The binder covers a mostly helical face of an AAA+ ATPase domain-containing protein from flowering plants (Mesangiospermae). A phenylalanine and nearby leucines form a hydrophobic patch there, bordered by serines and charged side chains. The binder is a 67-residue minibinder that meets this face with two helices. All structures here are computed, and every binding outcome is a prediction drawn from the modeled interface, not a measurement.

Target sequence: MMPNGSTVGMDLMFEKVWRCLGDEQVGIMGLYGMGGVGKTTLLKKINNEFLKTTHDFDLVIWVVVSKDSNVGKIQKDVGFKLELSWSENVSRDSRASDIFSVLRRKKFVLLLDDIWEAVDLLNIGIPLPDDQNKSKVVFTTRSEDVCGHMEAHKKIRVQCLMREEAWDLFRRKPSIRILKYPS

Starting binder, the first baseline: QRSERQELIAELMQALRRALAAVNRSSARRRRRRRRRRRSGGDVRIRRRLRRAQALQRLLRHAIAKQ

The predicted pose of the binder on its target:
Amino acid sequence: MMPNGSTVGMDLMFEKVWRCLGDEQVGIMGLYGMGGVGKTTLLKKINNEFLKTTHDFDLVIWVVVSKDSNVGKIQKDVGFKLELSWSENVSRDSRASDIFSVLRRKKFVLLLDDIWEAVDLLNIGIPLPDDQNKSKVVFTTRSEDVCGHMEAHKKIRVQCLMREEAWDLFRRKPSIRILKYPS
Amino acid sequence: QRSERQELIAELMQALRRALAAVNRSSARRRRRRRRRRRSGGDVRIRRRLRRAQALQRLLRHAIAKQ
């Protein structure tokens, strides 16, 4: 049975990442690392934490980005969450304008899972996060170079024990006090 | 509705002005440094700043055209 994405390393990594996200100077954060190290699980923990009622974000948008994704596909995914829909003849510039019009007045969190190359946020219509709007963009990627191309304010390498031997070590130490409780 | 569009246009114009100023600062800094390797790294940043300005121009052009 695969762990529910909760390991000793995962809890510590989440605490580190969450602390960095509390810094208003960190609007764009990249989580990078090899496939299978738990980047998506970590992003899910972040998503769930932003959805708790103790924060003041207006909305949280989760988008899975495939290798073949383009501006239009990402726009459709974002638009659906914003209750926007367009016929196929509506230009990408018009879609970007509509998305921007909605999000410019919101404190939002955009979570981009598994990006393969930099996502041009403004071309999609996403206002760039800054210390004035305090919005956040958090993405996962296999490539540290993508973090640079995204101009991430912070990049964190994800190194979590997700293998069977890590699971065995976890089981042999029942007194580990940093074990995550279910949320 | 017309007031919201006018506010959007003003916001985009302000954002565009800031983005263009950032491009100008990057260009001036690169010119003063005169190192080729520095200009190569500065070129990447300048191109990204230009791309941001171009995206803001497209958003602004679209917002104006809807008037």

## Variant 1: L59I

L59I is predicted to weaken binding. Binder L59, on helix 2, packs against target A96, S97 and F100. With isoleucine the model finds no reliable placement for the binder. The two side chains are the same size, so shape is the likely problem: isoleucine branches right next to the backbone.

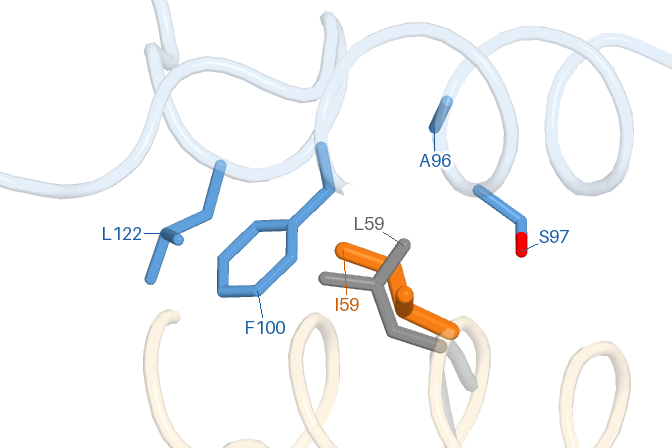
L59I is shown with target A96, S97, F100 and L122, with the old side chain gray, the new one orange and target residues blue. Throughout, dashed lines are the polar contacts of just the one model drawn; the text counts only contacts that most of the models share.

## Variant 2: L56M

The modeled outcome of L56M is a less stable complex. Binder L56, on helix 2, rests against target L122, while the methionine variant has no dependable pose. Methionine is also hydrophobic but more flexible, and may present a less well-defined packing surface.

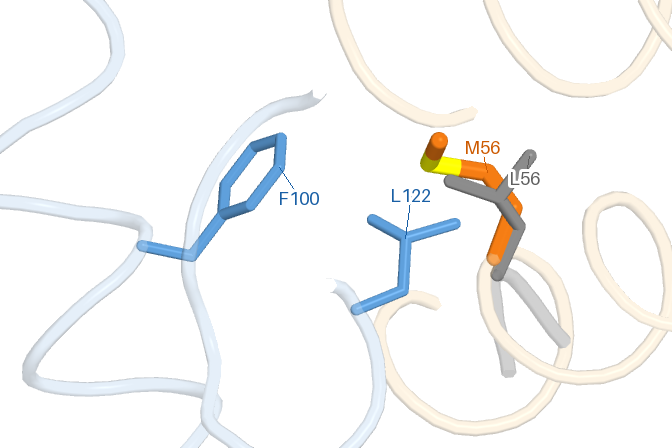
L56M is shown near target F100 and L122.

## Variant 3: R58N

The predicted verdict on R58N is essentially unchanged binding. Binder R58, on helix 2, packs against target D93, forms a salt bridge with it and hydrogen-bonds to target N123. The shorter, neutral asparagine only grazes D93, which suggests these polar contacts add little net stability. The baseline keeps R58.

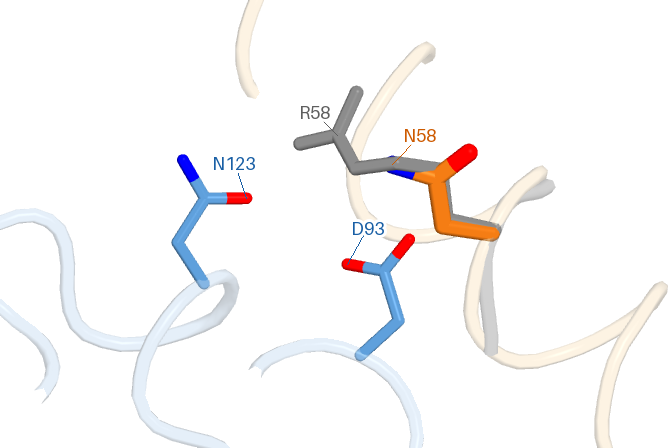
R58N is shown with target D93 and N123.

## Variant 4: E7G

If you make E7G, predicted binding stays about level. Binder E7, on helix 1, forms a salt bridge with target R105, whereas glycine just brushes target R104. The charge pair appears dispensable, perhaps because water competes for both partners. The baseline keeps E7.

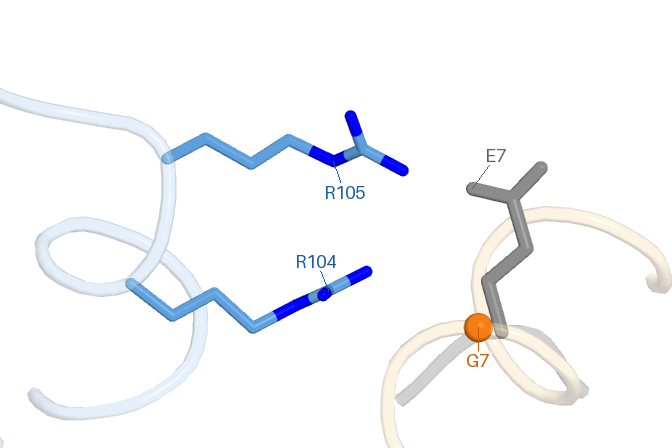
E7G is shown with target R104 and R105.

## Variant 5: R52L

Introduced into the binder, R52L gives a severely compromised predicted affinity. Binder R52, on helix 2, lies against target L122 and L128 and forms a salt bridge with E151. With leucine, the docking becomes uncertain. Arginine probably suits this spot because its long stem covers the leucines while its charged tip reaches the glutamate, a combination leucine cannot offer.

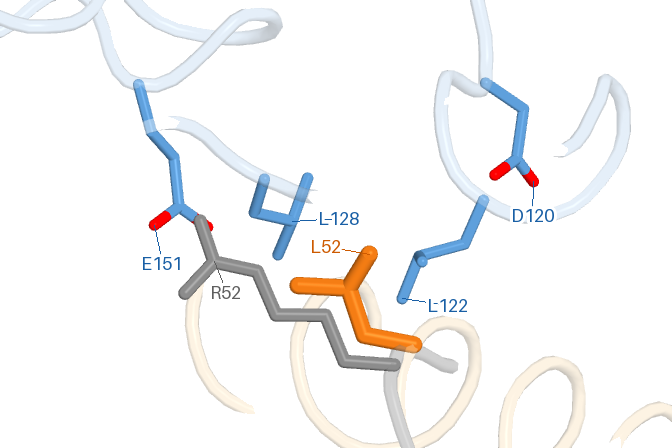
R52L is shown with target D120, L122, L128 and E151.

## Variant 6: A55E

Per the model, A55E probably lowers affinity sharply. Binder A55, on helix 2, packs its methyl group against target L122, and the glutamate variant cannot be placed with confidence. A larger, charged side chain plausibly crowds this hydrophobic contact, and nearby target D120 may repel it.

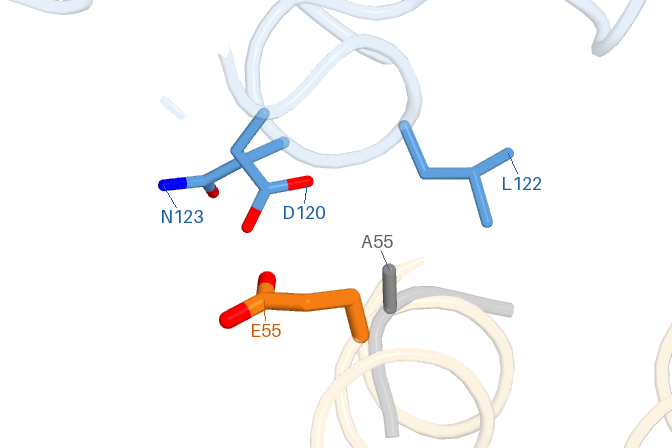
A55E is shown with target D120, L122 and N123.

## Variant 7: R51N

R51N is predicted to have little effect on binding. Binder R51, on helix 2, makes only glancing contact with target D120, and asparagine makes no persistent contact. There seems to be little to lose here, and the baseline keeps R51.

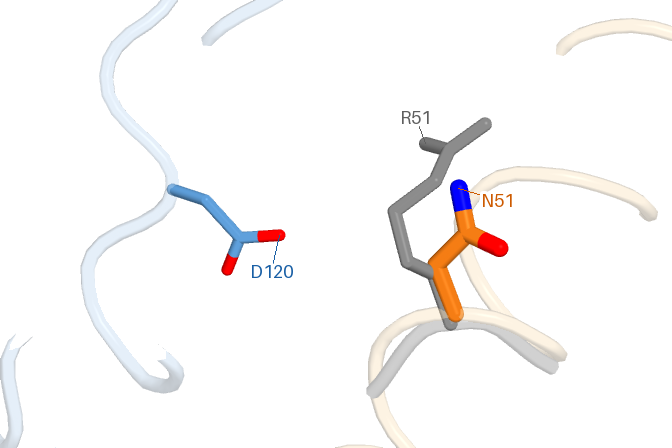
R51N is shown beside target D120.

## Variant 8: L59V

The computed outcome of L59V is a strongly destabilized complex. Leucine's packing on target A96, S97 and F100 gives way to an uncertain pose. Valine branches next to the backbone like isoleucine and is also smaller, so it may both fit poorly and leave a gap. That would explain why it fares worse than L59I.

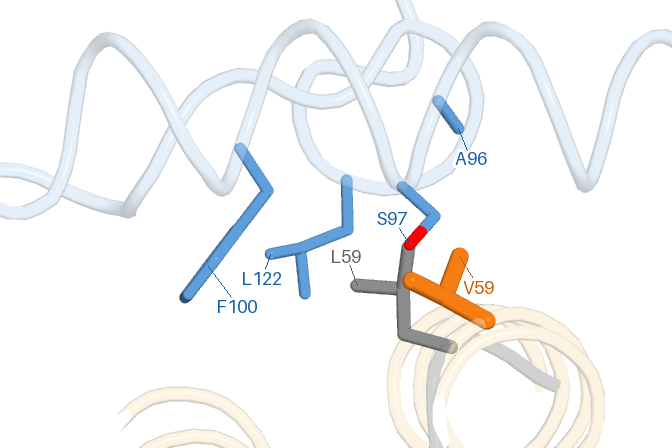
L59V is shown with target A96, S97, F100 and L122.

## Variant 9: R49S

The verdict on R49S is roughly unchanged predicted binding. Neither arginine nor serine at this helix 2 position holds a lasting contact with the target, which fits the neutral result. The baseline is still the starting design.

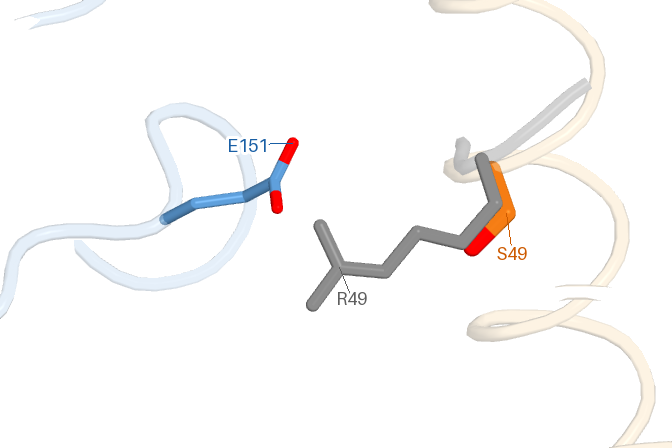
R49S is shown near target E151.

## Variant 10: H62Q

If you make H62Q, predicted binding goes up substantially. Binder H62, on helix 2, packs against target D93, S94 and S97 and hydrogen-bonds to S94. Glutamine keeps the packing but drops that bond, while binder K66 gains hydrogen bonds to the side chain and backbone of S94. Replacing the rigid ring with a flexible amide may let this end of the helix settle better on the polar surface. H62Q enters the baseline.

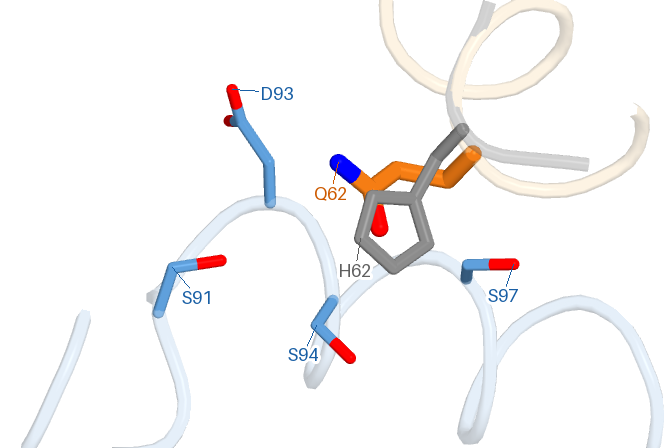
H62Q is shown with target S91, D93, S94 and S97.

## Variant 11: A63M

Added to the H62Q baseline, A63M gives a reduced predicted affinity. Binder A63, on helix 2, hardly reaches target S97, whereas methionine packs against it. Binder K66 also gains a hydrogen bond to S97, and binder E11 a salt bridge with target R105. These added contacts do not explain the decline, and A63 stays.

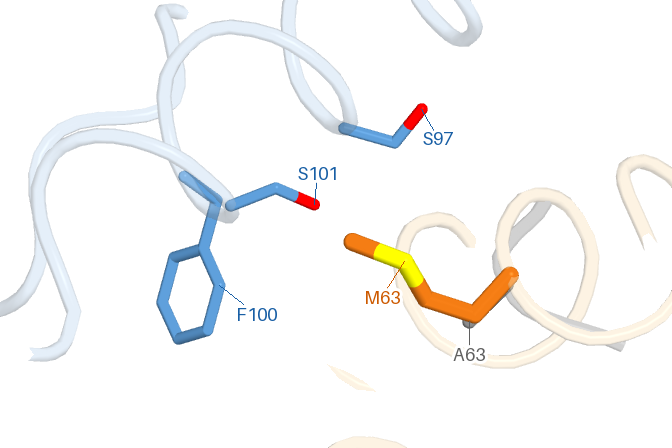
A63M is shown with target S97, F100 and S101.

## Variant 12: L56Y

Per the model, L56Y probably boosts affinity. Tyrosine packs against target L122 just as leucine does, so the contacts alone do not account for the gain. A broad, rigid ring may cover this hydrophobic spot better than leucine or flexible methionine, although L56M was tested without H62Q. L56Y joins H62Q in the baseline.

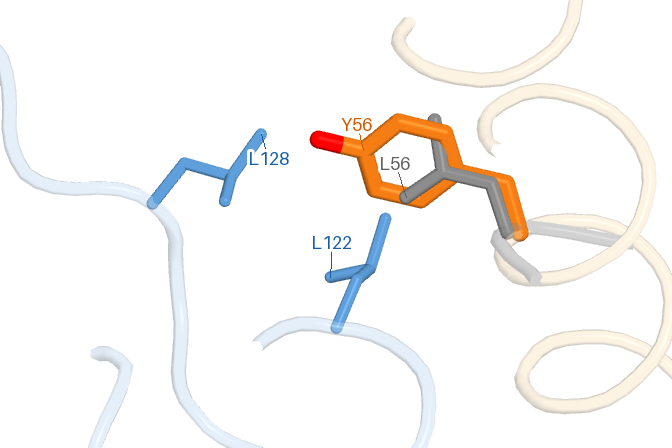
L56Y is shown with target L122 and L128.

## Variant 13: L12N

L12N is predicted to weaken binding greatly. Binder L12, on helix 1, packs against target F100, and the asparagine variant yields no trustworthy pose. A polar amide is a poor substitute beside an aromatic ring, so the loss probably reflects a disrupted hydrophobic core at the interface.

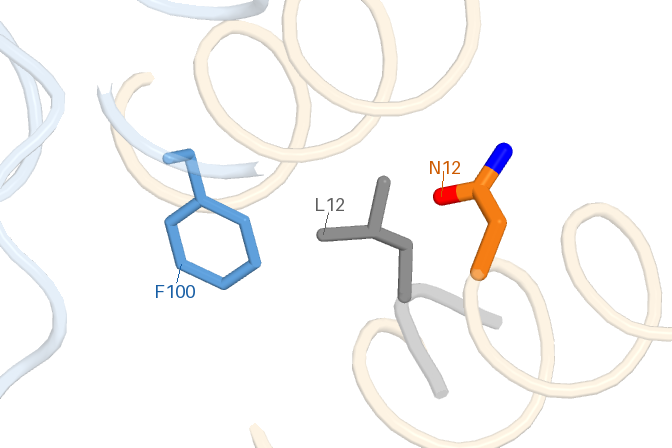
L12N is shown beside target F100, with the variant laid onto the earlier design's pose.

## Variant 14: R33E

The modeled outcome of R33E is a complex about as stable as before. This binder loop position has no sustained target contact with either side chain, so the charge reversal is probably too remote to matter. The baseline keeps R33.

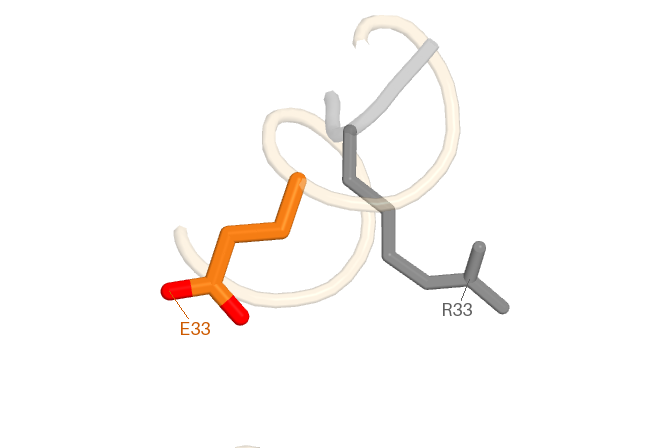
R33E is shown with no target residue close enough to draw.

## Variant 15: L60Y

The predicted verdict on L60Y is greatly reduced binding. Binder L60, on helix 2, has no regular target contact, while tyrosine packs against target F100. Binder R18 gains a salt bridge with target D131, and binder Y56 a hydrogen bond to the backbone of target L128. However, binder L8 and L12 both lose their packing on F100, and R58 its packing on target D93. The bulky ring appears to displace helix 1 from F100, at a cost the new contacts do not repay. L60 stays.

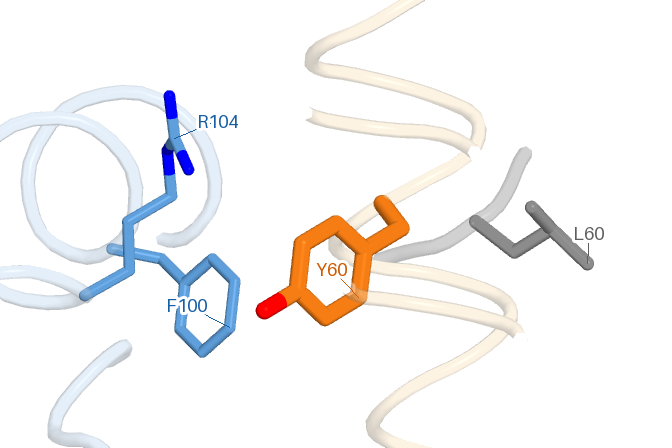
L60Y is shown with target F100 and R104.

## Final design and target preferences

The best design is H62Q/L56Y, which has a confidently modeled interface and is predicted to bind far better than the start.

Final sequence: QRSERQELIAELMQALRRALAAVNRSSARRRRRRRRRRRSGGDVRIRRRLRRAQAYQRLLRQAIAKQ

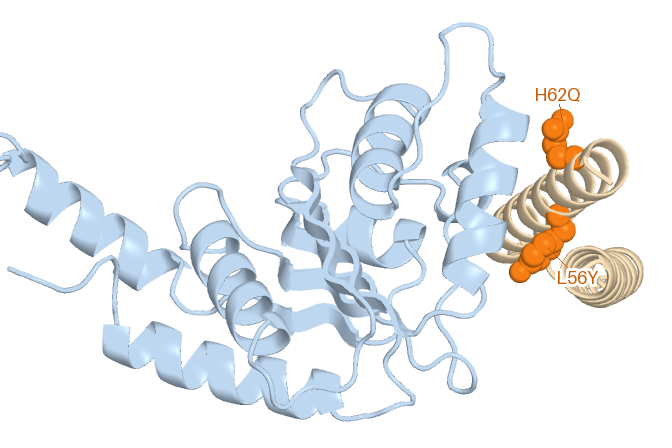
The whole final complex is shown with the target pale blue, the binder pale orange and the side chains of H62Q/L56Y as orange spheres.

The predictions favor close hydrophobic packing on target F100 and L122. Binder L8, L12 and L59 cover F100, while A55, Y56 and L59 cover L122. Leucine is preferred at 12 and 59, small alanine at 55 and tyrosine at 56. L8 was never mutated, so its role rests on contacts alone.

Around this core, the predictions favor arginine at binder position 52, spanning target L128 and E151, and glutamine at 62 against target D93, S94 and S97, with binder K66 bonding to S94. The mutations tried at binder positions 7, 33, 49, 51 and 58 make little predicted difference, even where a salt bridge is lost.

The modeled results argue against isoleucine or valine at binder position 59, a polar residue at 12, glutamate at 55, leucine at 52, methionine at 56 or 63, and a bulky ring at 60. Extra contacts are not favored for their own sake, least of all when they cost the existing packing on target F100.